# Supplementary Note: Sequential mutation of an antibody Fv against a PepSY domain-containing protein

The target was a PepSY domain-containing protein from a Chloroflexota bacterium, possibly a single domain of it. The binder was an antibody Fv, and both of its chains were numbered sequentially. Structures and outcomes alike were computed; nothing here was measured.

Target sequence: MLTVDEARNVAEVFLQDKYYNSKIHFLNNRLITRNNAQIYELHGAMNMRSHGVFDRFIIDKAANKYLFRIEIDAKEGYVVNYELT

Starting design: VH: EVQLVESGGGLVQPGGSLRLSCAASGFTIRFYYMSWVRQAPGKGLEWVSLIKVYGGPYYADSVKGRFIISRDNSKNTLYLQMNSLRAEDTAVYYCARHDGSYGFDVWGQGTTVTVSS VL: DIQLTQSPSFLSASVGDRVTITCRASQGIDDDLAWYQQKPGKAPKLLIYGADKLQSGVPSRFSGSGSGTEFKLTISSLQPEDFATYYCQQSLNLPRITFGQGTRLEIK

Structure prediction before any mutation:
Amino acid sequence: MLTVDEARNVAEVFLQDKYYNSKIHFLNNRLITRNNAQIYELHGAMNMRSHGVFDRFIIDKAANKYLFRIEIDAKEGYVVNYELT
Amino acid sequence: EVQLVESGGGLVQPGGSLRLSCAASGFTIRFYYMSWVRQAPGKGLEWVSLIKVYGGPYYADSVKGRFIISRDNSKNTLYLQMNSLRAEDTAVYYCARHDGSYGFDVWGQGTTVTVSS
Amino acid sequence: DIQLTQSPSFLSASVGDRVTITCRASQGIDDDLAWYQQKPGKAPKLLIYGADKLQSGVPSRFSGSGSGTEFKLTISSLQPEDFATYYCQQSLNLPRITFGQGTRLEIK
Repeated sequence: MLTVDEARNVAEVFLQDKYYNSKIHFLNNRLITRNNAQIYELHGAMNMRSHGVFDRFIIDKAANKYLFRIEIDAKEGYVVNYELT
Repeated sequence: EVQLVESGGGLVQPGGSLRLSCAASGFTIRFYYMSWVRQAPGKGLEWVSLIKVYGGPYYADSVKGRFIISRDNSKNTLYLQMNSLRAEDTAVYYCARHDGSYGFDVWGQGTTVTVSS
Repeated sequence: DIQLTQSPSFLSASVGDRVTITCRASQGIDDDLAWYQQKPGKAPKLLIYGADKLQSGVPSRFSGSGSGTEFKLTISSLQPEDFATYYCQQSLNLPRITFGQGTRLEIK
């Protein structure tokens, strides 16, 4: 089973791969159970640095701060789901 | 305690092959970027290879096509297969854990590879 | 490739001195710069990450500054144990990692 630090790192590198040059700040976490699986639910903030391909197509440079919620399977470490707001 | 221990270094002739191992304890390598960094005698640090959590391996141009990074998650061990070795590959090889955004926060003590006739 | 150039390559200073090492990047890298200390026969040790953030367990006399293309590592009051080689490193475009050539610091 992943530790909290392992789950945070998986989440961080996942978001950085999706959102080029982003800075990730974790705010809180909890371990939940869903459908007999343990899941790390991680919350944080993401700052976009506006240097990637996403600046031109997906992400407005002026709106460079997001809150995130991301779910990491506690056994296998894959990303179950994530949301930005 | 988080630890990386390299092994498998030695003396090898040019054109030869060698496989380095890096055993990790205190954390699970599958969930981190893992890298090899080398240092020739009296020289600076040179990045060699990196393997991502999600994605394929990456190599410095100087080793691409000759070196293969891999990991065995069941053994919590990182590997570097070195083929077609050259004198300029002579170095101490470090295994290092990369903390996604910031840098190499855990290093092994290194293993020495000498490529000489 | 992003090249990192450190200056000076070699520095000699006395205990108690304020020492500054500069790292220049060939193109902008925001604050994605780390500093390492390496003592003879030992693995590198992370000192500074994100250009100016102190790694846990590192003495507060170490500080980092800069953004974009010019970065500095400062030791505010040099101690005998600070004899080492210092490297900067960038990882803006992971996995493409480059190190500076190093700065050897000797203490007299």

In the starting model, the heavy chain lay along target helices rich in acidic residues. Heavy-chain T28 hydrogen-bonded E6, R30 reached the backbone of E76, and F31 sat among L2, E6, V10, E76 and G77. Heavy-chain Y33 and K52 both engaged D17, Y54 covered V10 and F14, and S101 bonded E12 and Q16. Heavy-chain D99 lay near E12, a residue of the same charge. The light chain faced a more basic area, where its D30, D31 and D32 clustered around target K23 and R49, L92 touched N21, and N93 bonded Y20. Each mutant below was compared with the working design, the best found up to that point.

## 1. Heavy-chain Y33->L

Heavy-chain Y33, in CDR-H1, packed against target V13 and hydrogen-bonded D17. Under Y33->L, binding to the target was predicted to be far worse, and the working design was unchanged. The mutant had no reliably modelled interface, so its new contacts are unknown. Leucine is greasy enough for V13 but has no polar group for D17, which may be the reason.

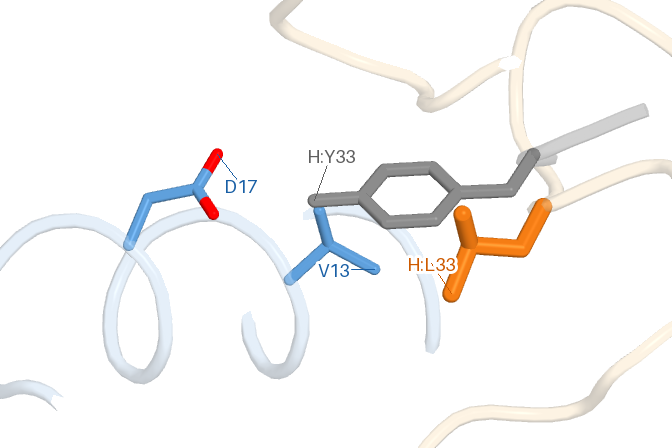
Heavy-chain Y33->L near target V13 and D17, with the old side chain in gray, the new one in orange and target residues in blue. Throughout, dashed lines are the polar contacts of just the one model drawn; the text goes by what most predictions agree on, which may be fewer bonds.

## 2. Heavy-chain Y33->P/G100->R

This mutant changed Y33, with its contacts to V13 and D17, and also G100 in CDR-H3, which lay lightly against N9, V13 and Q16. Following Y33->P/G100->R, the target was predicted to be bound far worse than by the working design, which was kept. The model did not place the mutant with confidence. Proline lacks tyrosine's hydroxyl and ring, a likely handicap, but the share owed to each mutation cannot be separated.

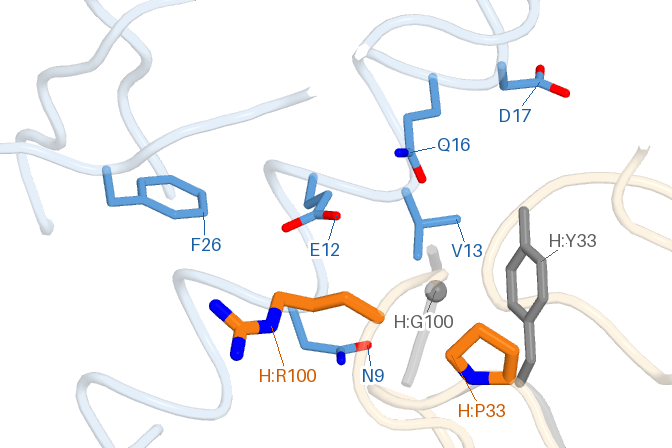
Heavy-chain Y33->P and G100->R beside target N9, E12, V13, Q16, D17 and F26.

## 3. Heavy-chain K52->H

Heavy-chain K52, in CDR-H2, formed a salt bridge with target D17. With K52->H, binding was predicted to be severely compromised, and the mutation was not carried forward. No dependable contacts could be read from the mutant's model. Histidine is shorter than lysine and mostly uncharged at neutral pH, so it was probably a poorer partner for an aspartate.

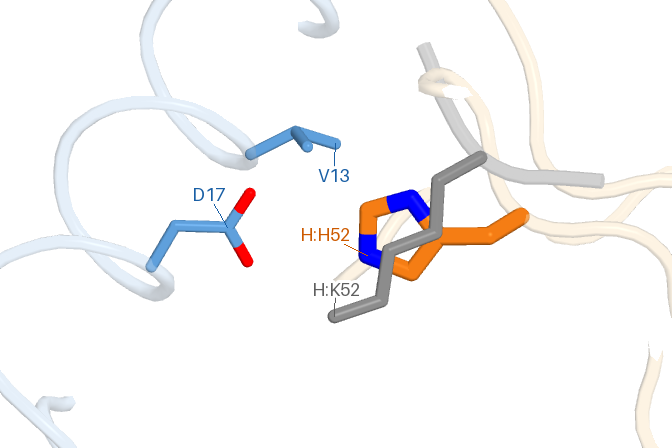
Heavy-chain K52->H beside target V13 and D17.

## 4. Heavy-chain F27->Y/Y54->H

Heavy-chain F27 only grazed target E6. Y54, in CDR-H2, packed on V10 and F14, and its side chain hydrogen-bonded the backbone of G77. Here F27->Y/Y54->H was examined together, and binding was predicted to be diminished, though not drastically. The working design stood. The mutant's interface was too uncertain to interpret. Histidine offers less aromatic surface to V10 and F14, which may have contributed, but the two mutations were not tested apart.

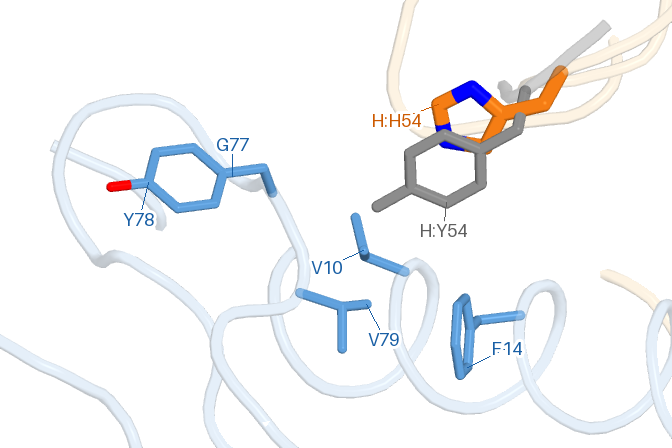
Heavy-chain Y54->H beside target V10, F14, G77, Y78 and V79.

## 5. Heavy-chain Y54->I/light-chain L92->F

The first mutation again replaced Y54, with its packing on V10 and F14 and its bond to G77. The second enlarged light-chain L92, in CDR-L3, which rested on target N21. In the event of Y54->I/L92->F, affinity for the target was predicted to decrease greatly, and neither mutation was retained. No trustworthy arrangement emerged for the pair. Isoleucine could still fill greasy space but could not hydrogen-bond G77, a plausible though unisolated cause.

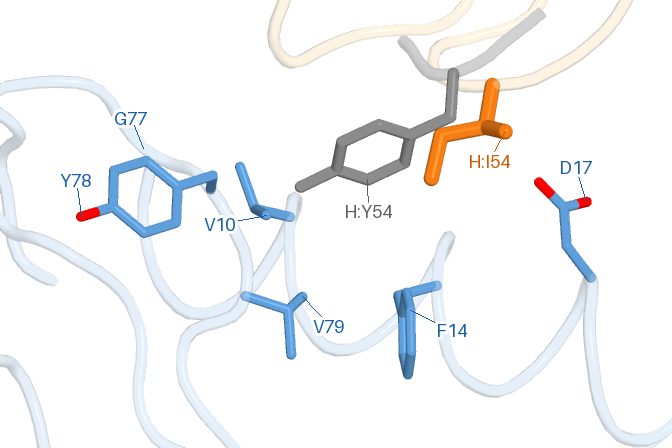
Heavy-chain Y54->I beside target V10, F14, D17, G77, Y78 and V79.

## 6. Heavy-chain Y54->K

This mutant changed Y54 alone, exchanging the same contacts with V10, F14 and G77 for whatever lysine could make. Under Y54->K, binding to the target was predicted to be far worse, and the working design remained in place. The new side chain's position was not resolved with confidence. A charged, flexible chain is poorly suited to the hydrophobic surface of V10 and F14, the likeliest explanation.

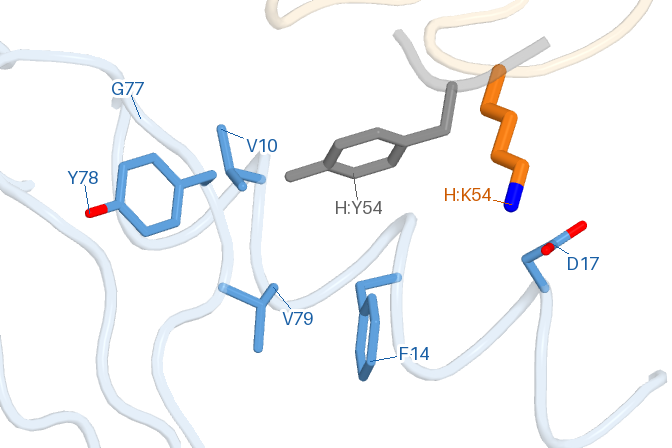
Heavy-chain Y54->K beside target V10, F14, D17, G77, Y78 and V79.

## 7. Heavy-chain Y33->I/light-chain K53->W

Heavy-chain Y33 still packed on V13 and bonded D17. Light-chain K53, in CDR-L2, sat near target K23, a like charge. Following Y33->I/K53->W, the target was predicted to be bound far worse than by the working design, which was not replaced. Once more the modelled complex was too doubtful for its contacts to be described. Isoleucine, like leucine, cannot hydrogen-bond D17, and this may have outweighed any relief from removing the lysine; the effect of K53->W by itself remains unknown.

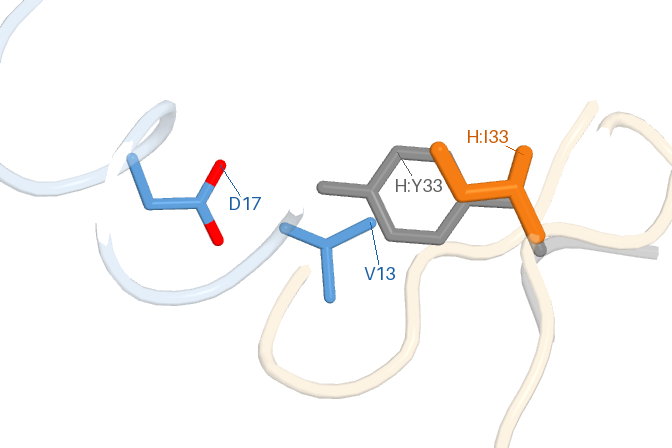
Heavy-chain Y33->I beside target V13 and D17.

## 8. Heavy-chain D99->K/light-chain N93->R

Heavy-chain D99, in CDR-H3, lay close to target E12, acid near acid. Light-chain N93, in CDR-L3, hydrogen-bonded Y20. With D99->K/N93->R, binding was predicted to be greatly improved, and the mutant became the working design. R93 kept the bond to Y20 and also packed on its ring, while K99 came only lightly against N9. The backbones of heavy-chain G100 and S101 gained hydrogen bonds to N9 and Q16. Removing a negative charge from beside E12 probably helped, as may the longer arginine, but the mutations were not separated.

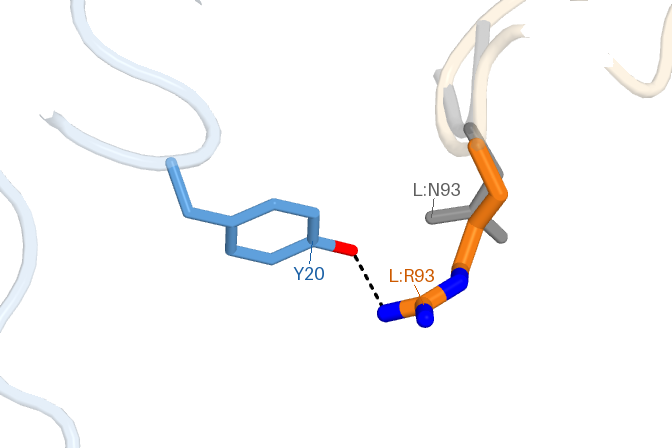
Light-chain N93->R beside target Y20.

## 9. Heavy-chain Y33->V/G100->M

In the new working design, Y33 kept its contacts with V13 and D17, and the G100 backbone bonded N9. Here Y33->V/G100->M was examined, and binding was predicted to be strongly diminished; the working design was retained. V33 only brushed V13 and lost D17. M100 kept the backbone bond and packed on E12 and V13, but the S101 backbone bond to Q16 disappeared. Light-chain D32 gained a salt bridge with R49. Valine's small, nonpolar side chain is a likely part of the cause, though the methionine cannot be excluded.

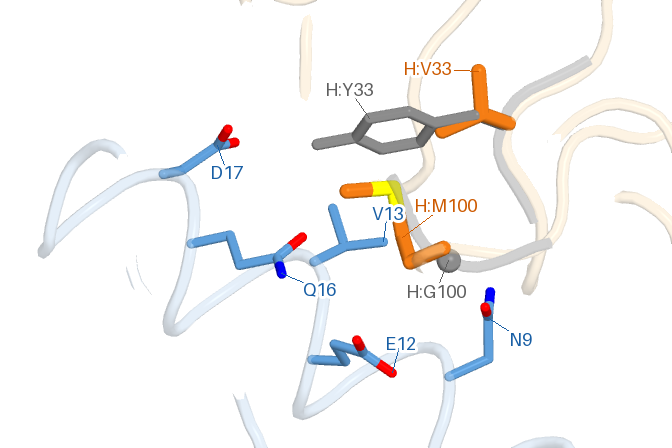
Heavy-chain Y33->V and G100->M beside target N9, E12, V13, Q16 and D17.

## 10. Heavy-chain G100->N

This mutant gave G100, whose backbone bonded N9, a polar side chain. In the event of G100->N, affinity for the target was predicted to decrease greatly, and the glycine was kept. N100 hydrogen-bonded and packed on E12, but the backbone bonds of residues 100 and 101 to N9 and Q16 were gone. On the light chain, a salt bridge to R49 passed from D30 to D31. The added side chain may have cost the loop its close backbone fit.

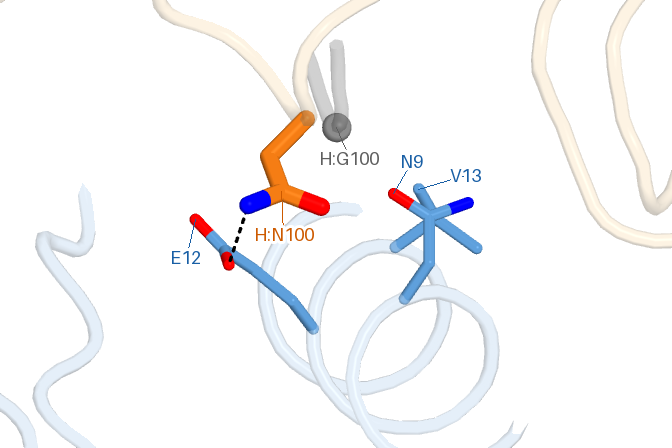
Heavy-chain G100->N beside target N9, E12 and V13.

## 11. Heavy-chain R30->Y

Heavy-chain R30, in CDR-H1, formed a salt bridge with target E76 and hydrogen-bonded its backbone. Under R30->Y, binding to the target was predicted to be worse, and the working design was unchanged. Y30 hardly met E76, and the bond from Y54 to the backbone of G77 was also lost, despite a new salt bridge between light-chain D31 and R49. Tyrosine carries no positive charge to pair with the glutamate, the probable reason.

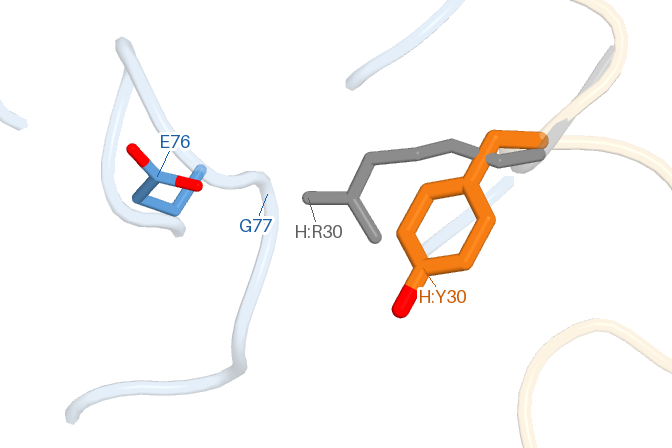
Heavy-chain R30->Y beside target E76 and G77.

## 12. Heavy-chain K52->N/Y102->L

Heavy-chain K52 held its salt bridge with D17, while Y102, in CDR-H3, lightly touched E12 and K23. Following K52->N/Y102->L, the target was predicted to be bound far worse than by the working design, which was kept. N52 made no steady contact, L102 only skimmed Q16 and K23, and Y54 again lost its bond to G77. Asparagine is short and neutral, so losing the charge pair with D17 is a likely cause, although Y102->L may have added to it.

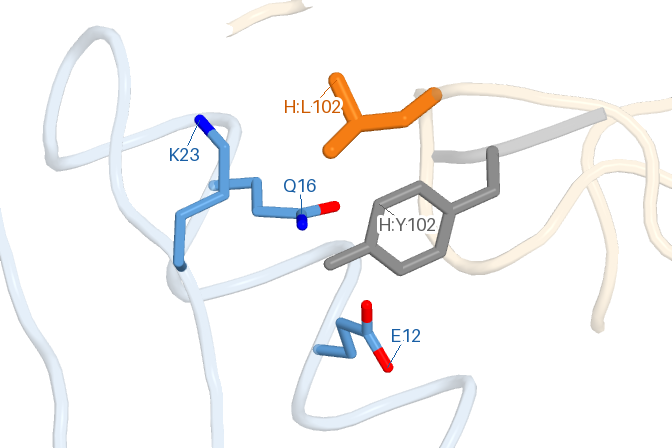
Heavy-chain Y102->L beside target E12, Q16 and K23.

## 13. Heavy-chain Y33->L/light-chain D30->N

The leucine at heavy-chain 33 was tried again, now with a mutation in CDR-L1. Light-chain D30 hydrogen-bonded N21 and formed a salt bridge with R49. With Y33->L/D30->N, binding was predicted to be badly compromised, and neither mutation was adopted. The mutant's contacts could not be modelled reliably. Asparagine lacks the negative charge that paired with R49, but Y33->L had already been predicted far worse alone in the starting design, so D30->N cannot be judged.

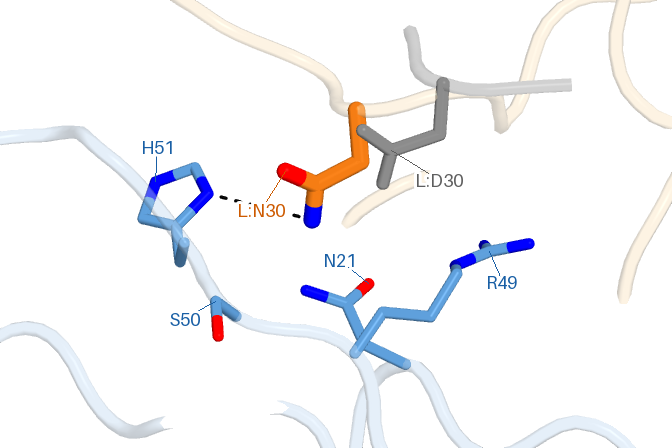
Light-chain D30->N beside target N21, R49, S50 and H51.

## 14. Light-chain D31->W

Light-chain D31, in CDR-L1, formed a salt bridge with target K23. Here D31->W was examined alone, and binding was predicted to be enhanced; the mutant became the working design. W31 packed on S22, K23 and N47. In exchange, D32 lost its own salt bridge with K23, light-chain K53 came near that lysine, and F31 on the heavy chain let go of G77. The broad aromatic surface probably compensated for the lost charge pairing.

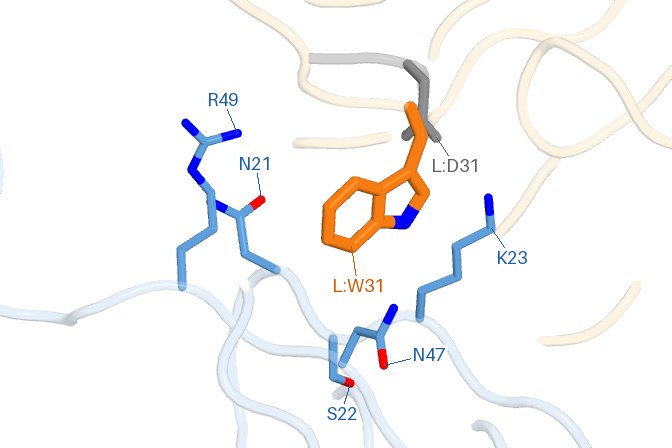
Light-chain D31->W beside target N21, S22, K23, N47 and R49.

## 15. Heavy-chain V53->L/light-chain R96->P

Heavy-chain V53, in CDR-H2, lightly touched target V13, and light-chain R96 had no steady contact. In the event of V53->L/R96->P, affinity for the target was predicted to stay about the same, and the working design was left as it was. L53 packed more fully on V13, P96 still touched nothing consistently, and light-chain K53 packed on K23. The extra contact at V13 was perhaps too small to matter.

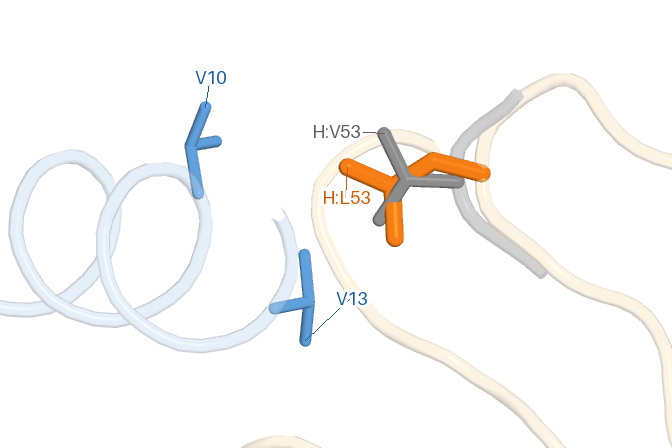
Heavy-chain V53->L beside target V10 and V13.

## Final design and what this target wants

The overall best design carried heavy-chain D99->K and light-chain N93->R/D31->W. It was predicted to bind far better than the starting design, with moderate confidence in its interface.

Final design: VH: EVQLVESGGGLVQPGGSLRLSCAASGFTIRFYYMSWVRQAPGKGLEWVSLIKVYGGPYYADSVKGRFIISRDNSKNTLYLQMNSLRAEDTAVYYCARHKGSYGFDVWGQGTTVTVSS VL: DIQLTQSPSFLSASVGDRVTITCRASQGIDWDLAWYQQKPGKAPKLLIYGADKLQSGVPSRFSGSGSGTEFKLTISSLQPEDFATYYCQQSLRLPRITFGQGTRLEIK

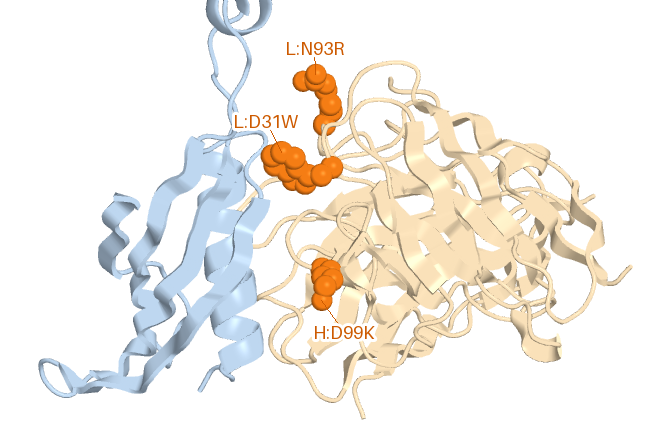
The whole final complex, with the target in pale blue, the binder in pale orange and the side chains that differ from the start as orange spheres.

The predictions favor a binder whose heavy chain answers the target's acidic helices with positive charge and tyrosine. At heavy-chain 33, tyrosine suits V13 and D17 together; leucine failed alone, and proline, isoleucine and valine did no better in combinations. Position 52 calls for lysine opposite D17, since histidine alone was far worse and asparagine fared badly in a pair. Arginine is favored at position 30, near E76. Tyrosine is favored at 54, over V10, F14 and G77, where lysine alone was far worse. Glycine is the safest choice at 100, because asparagine gained contacts with E12 and still lost ground.

Acidic side chains near E12 are best avoided, though the benefit of D99->K was never separated from that of N93->R. On the light chain, a broad aromatic at position 31 is favored over S22, K23 and N47, and arginine at 93 is a reasonable but unisolated choice beside Y20. D30 is worth keeping for its modelled contacts with N21 and R49, although its own contribution remains untested. More broadly, a new contact was no guarantee of a better prediction when established ones were lost.